Side-chain replacements in a minibinder against a Pseudomonas OB domain protein

The target was the transport-associated OB type 2 domain-containing protein from Pseudomonas.

Target sequence: MNFIPLRTQVRDGQCFGLLDSGQARCELPLGAAAELEGRELILGVRPEQIQLAGAAAALPSLRAEVEVVEPTGPDTLVFVSLNQTKVCCRLAPDAAPQAGSSLELQFDPARVLLFDAASGERLRPGKRQATEGKVAQLKRG

Starting binder sequence: QLFDEIERYLREYARKGERDYRKYARYFLRRGLTARQARMMLGMLEDAEAPEEAIRHIEEYLRMLAQ

All structures and binding changes described here were computed predictions, not measurements.

1. M44V was predicted to be favorable for binding. On binder helix 3, methionine had rested against target M1 and F3, and valine kept that packing, although a backbone hydrogen bond to target R46 was absent from this model. A compact, less flexible side chain probably suited this nonpolar patch. The variant replaced the starting design as the baseline.

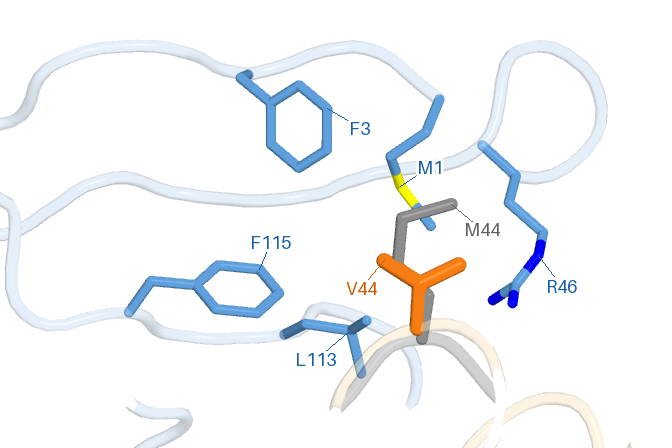
M44V beside target M1, F3 and R46, with the old side chain in gray, the new one in orange and target residues in blue. Here and below, any dashes link polar atoms that lie close in one sampled model; the description keeps to bonds found in a majority of the models.

2. As a variant of the baseline, M40Y was predicted to be a far weaker binder. Binder M40, on helix 3, had nestled among target F3, I42, F115 and G120, forming a backbone-to-backbone hydrogen bond with G120. With tyrosine, the binder could not be placed reliably, perhaps because the rigid ring did not fit where methionine had. M40 stayed.

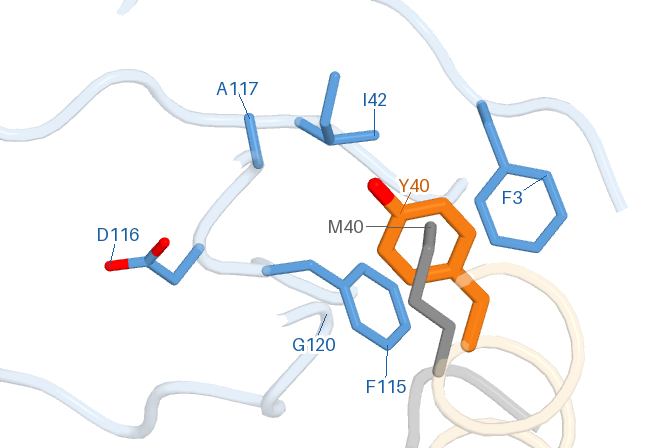
M40Y with target F3, I42, F115 and G120.

3. The bottom line on D4W was poorer predicted binding. Aspartate on binder helix 1 had hydrogen-bonded to the backbone of target M1, whereas tryptophan found no lasting partner. The added bulk apparently could not make up for a small polar anchor, and D4 was retained.

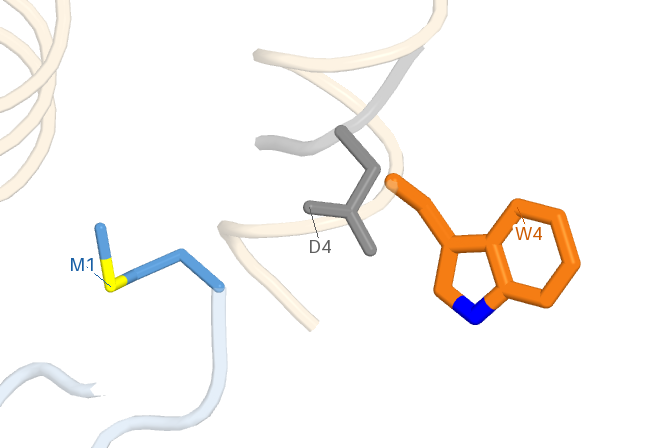
D4W with target M1.

4. For I55F, the computed binding verdict was much worse. Neither residue at this helix 4 position held a stable contact with the target, and new packing between binder R39 and target E121 did not explain the loss. The ring may have disturbed the binder's own fold. The baseline was unchanged.

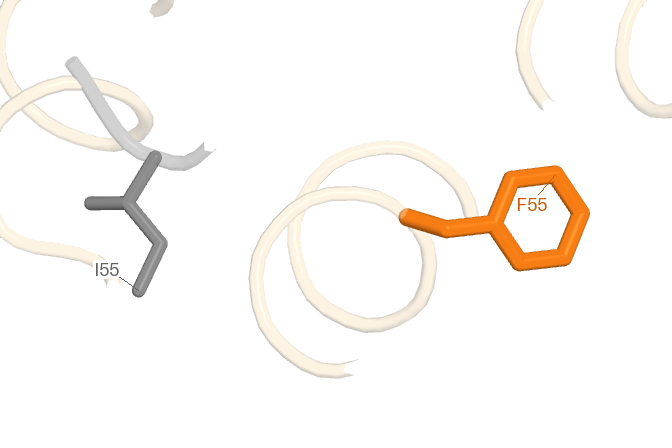
I55F, with the old binder laid onto the new pose and no target residue near enough to draw.

5. V44F was predicted to be strongly unfavorable for binding. Phenylalanine still touched target M1, but lay against target L113 instead of F3. Since valine had also outperformed methionine, a small side chain able to meet target F3 seemed the best fit. V44 remained.

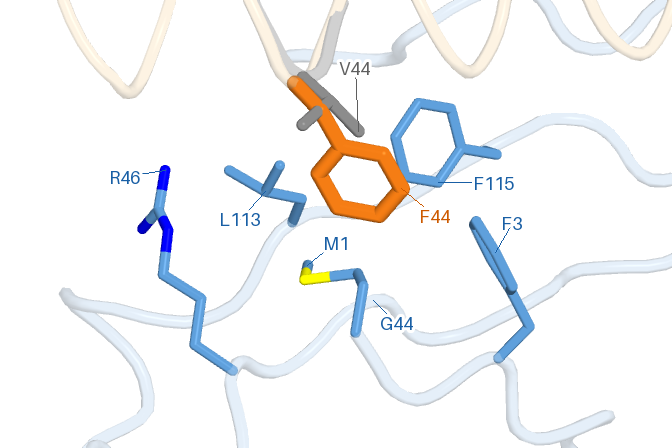
V44F with target M1, F3 and L113.

6. R39Y+M40L was expected to bind far more weakly than the baseline. On helix 3, binder R39 had hydrogen-bonded to the backbone of target S119 and leaned on G120, next to the hydrophobic contacts of binder M40. The variant yielded no trustworthy bound arrangement, and the loss could not be assigned to either replacement alone. Neither was kept.

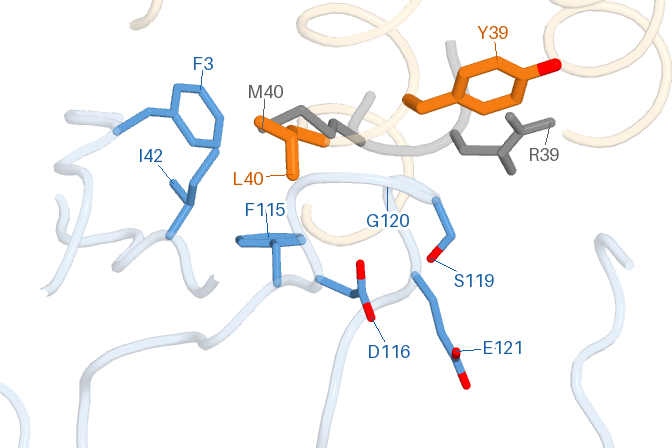
R39Y+M40L with target F3, I42, F115, S119 and G120.

7. R36S+M40L came down to much poorer predicted binding. Serine on helix 3 still touched target S119 but lacked arginine's hydrogen bond to the backbone of target A117. Leucine preserved contact with target F3 and F115 and the backbone bond to G120, yet no longer packed against I42 or G120. The binder also shifted, and its D4 lost the bond to target M1. Shorter reach at either position may have been responsible, and both replacements were dropped.

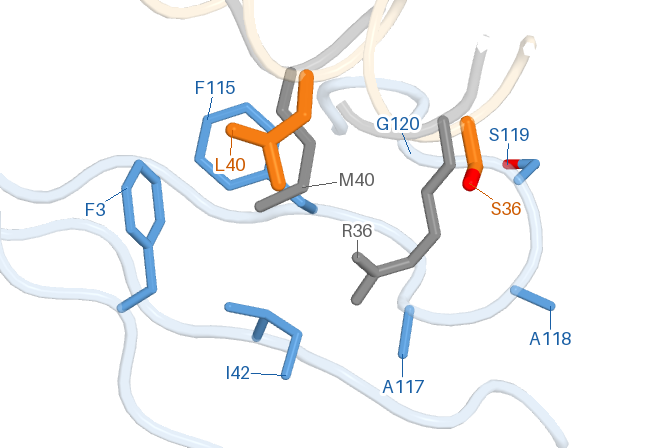
R36S+M40L with target F3, I42, F115, A117 and S119.

8. The verdict on V44Q was that modelled binding worsened sharply. Glutamine held on to target M1 but lost F3, and binder M40 parted from target I42. Salt bridges appeared from binder E7 to target R46 and from binder R11 to target E48, though R11 also approached the like-charged target R90. As with phenylalanine, the decline accompanied loss of the target F3 contact, here plausibly because an amide suited the nonpolar surface poorly. Valine stayed.

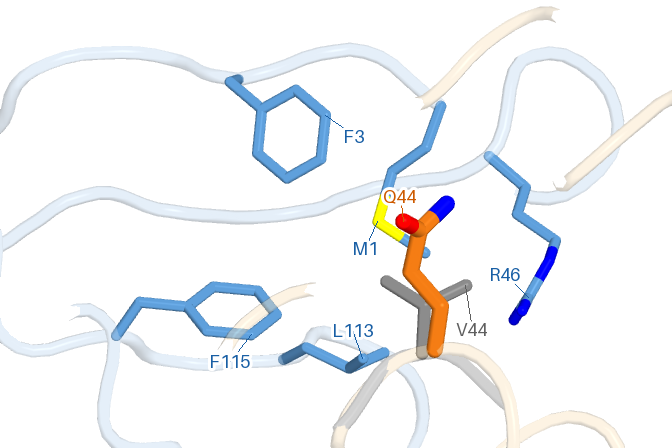
V44Q with target M1, F3 and R46.

9. F3M in the binder was favorable for predicted binding. Both side chains on helix 1 packed against the target's own F3, and the variant gained a salt bridge between binder E7 and target R46. Flexible methionine may have let the helix settle more comfortably against the target's ring. The baseline now carried F3M+M44V.

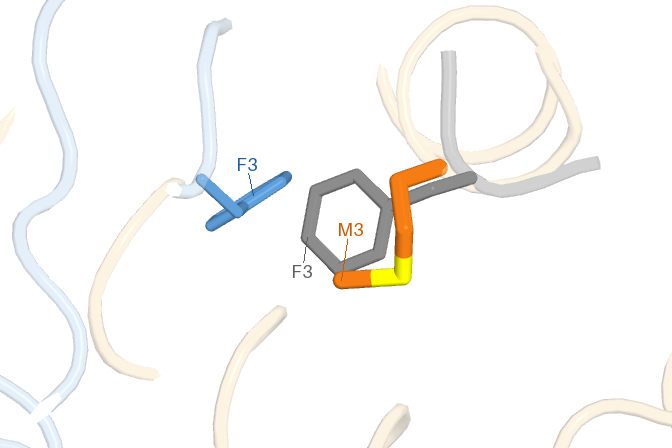
Binder replacement F3M with target F3.

10. Relative to this baseline, D47T was modelled as a far weaker binder. Aspartate on helix 3 had formed a salt bridge with target R46 and rested on L113. Threonine touched target L113 and R122 but had no charge to offer the arginines, the likely reason for the loss. D47 was retained.

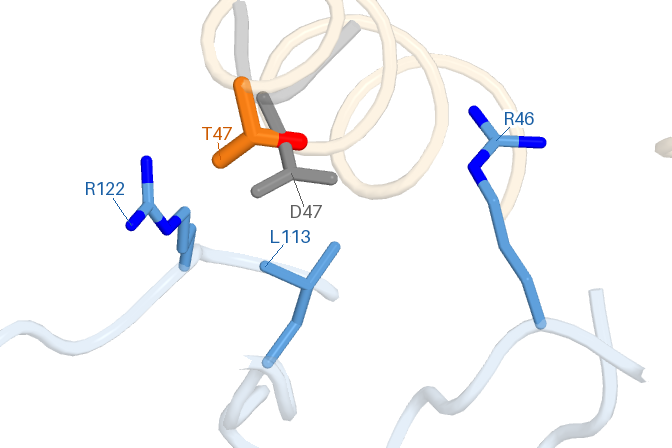
D47T with target R46, L113 and R122.

11. The bottom line on D47F was that predicted binding was essentially unaffected. Phenylalanine gave up the salt bridge to target R46 and spread across target R111, L113 and R122. Binder V44 lost its backbone hydrogen bond to target R46, which had reappeared in the baseline, and binder R11 came near that same positive residue. Broad packing of the ring against the arginines may have offset these costs. The replacement was not adopted.

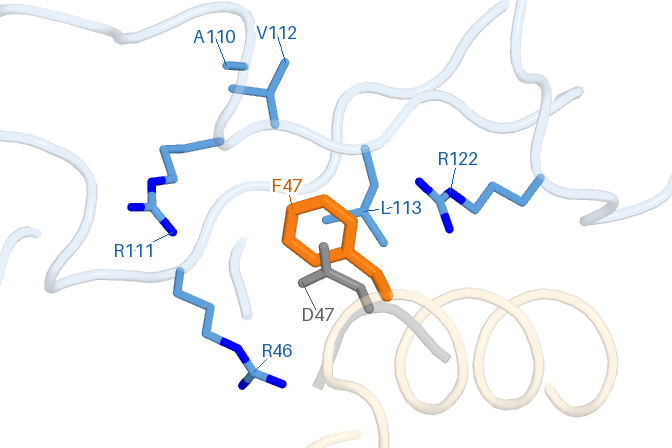
D47F with target R46, R111, L113 and R122.

12. For M3A, the computed verdict was greatly worsened binding. Where methionine had packed against target F3, alanine only grazed target M1 and F3. Binder D4 lost its hydrogen bond to target M1, while binder E7 and E46 lost their salt bridges to target R46 and R124, respectively. A new contact from binder R36 to target A118 did not compensate. A methyl group was probably too short to brace helix 1, and M3 remained.

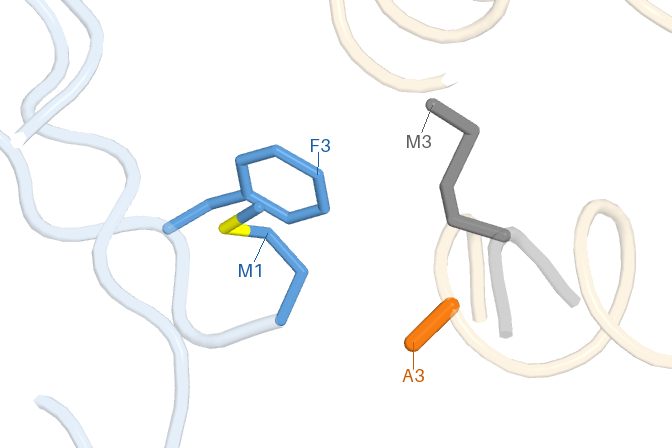
M3A with target M1 and F3.

13. D47L was predicted to be highly unfavorable for binding. Leucine touched only target L113, and target R46 lost both the salt bridge and the backbone hydrogen bond from binder V44. Hydrophobicity alone therefore seemed insufficient without phenylalanine's wider reach. The baseline kept aspartate.

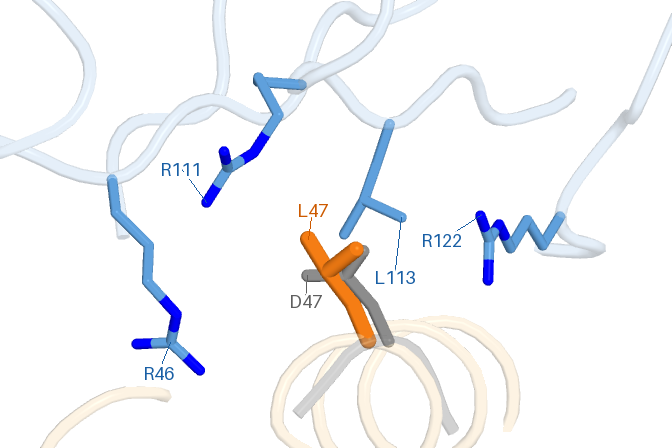
D47L with target R46, R111, L113 and R122.

14. As a variant of the baseline, D47P was expected to be a much weaker binder. Proline left target R46 and L113 for R124, which lost its salt bridge with binder E46. Binder R36 and R39 picked up target A118 and E121, respectively, while binder R11 neared the like charge of target R46. Besides removing the negative charge, proline may have distorted helix 3, as it lacks a backbone NH. It was not carried forward.

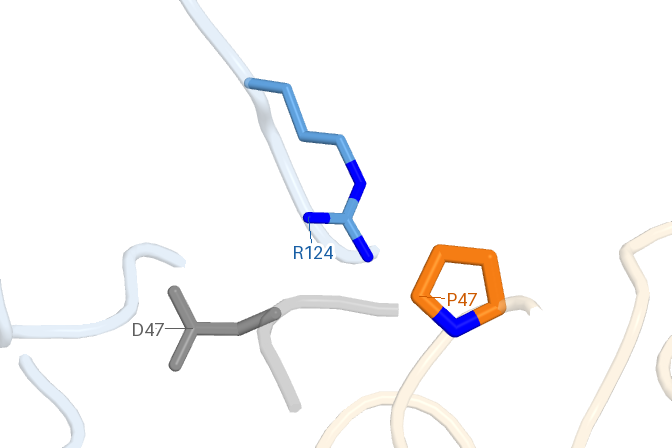
D47P with target R124, the old binder laid onto the new pose.

15. The net result of R11Y+Y13L was improved predicted binding. Neither helix 1 position engaged the target consistently, before or after. Elsewhere, binder D47 gained packing against target R122, and binder E7 lost its salt bridge to target R46. Removing a positive charge that had approached target arginines in other variants might have helped, but the contacts gave no clear explanation, and neither replacement was tested alone. Both entered the baseline.

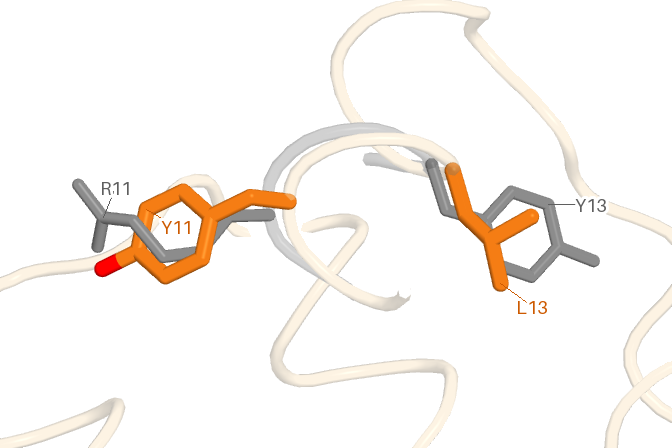
R11Y+Y13L, with no target residue close enough to be shown.

16. For D47P on the updated baseline, the verdict was again far worse predicted binding. Aspartate had paired with target R46 and R122 and packed against L113 and R122, whereas proline merely brushed target R124. The binder moved, and its M3 came away from target F3. New packing from binder R39 to target E121 and a backbone hydrogen bond from binder G43 to target R122 did not make up the difference. Lost charge and helix strain remained plausible causes, and D47 stayed.

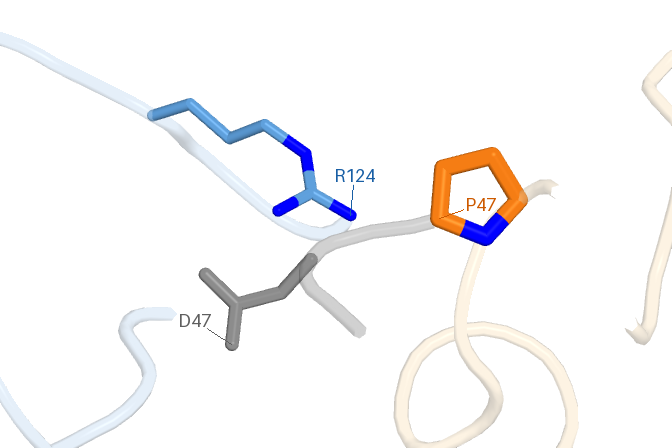
D47P with target R124, the previous binder superimposed on the new pose.

The best design overall carried F3M+R11Y+Y13L+M44V. Its interface was modelled with confidence, and its predicted binding was far better than that of the starting design.

Final binder sequence: QLMDEIERYLYELARKGERDYRKYARYFLRRGLTARQARMMLGVLEDAEAPEEAIRHIEEYLRMLAQ

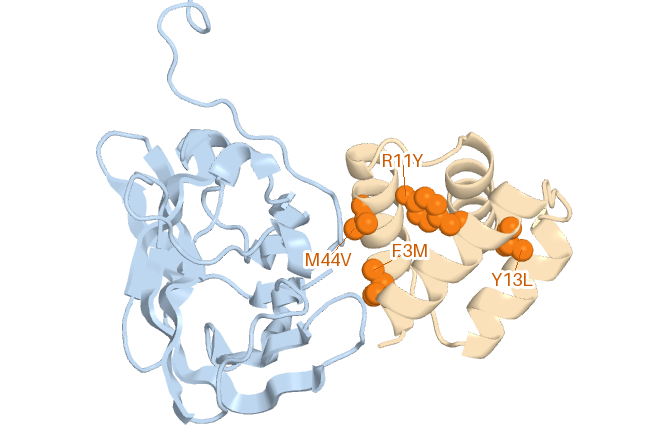
The final complex, with the target in pale blue, the binder in pale orange and side chains that differ from the start as orange spheres.

For this target, the predictions favored a hydrophobic cluster around target F3, made of methionine at binder positions 3 and 40 and compact valine at 44. Around it, the best design kept hydrogen bonds from binder D4, R36 and R39 to the target backbone, although neither arginine was varied alone. At binder position 47, the predictions favored aspartate facing target R46 and R122, with phenylalanine the only tested alternative that did about as well. Away from direct contact, they favored binder Y11 and L13 as a pair, and isoleucine over phenylalanine at 55. The binder choices to avoid were alanine at 3, tryptophan at 4, tyrosine at 40, leucine at 40 combined with R36S or R39Y, phenylalanine or glutamine at 44, and threonine, leucine or proline at 47.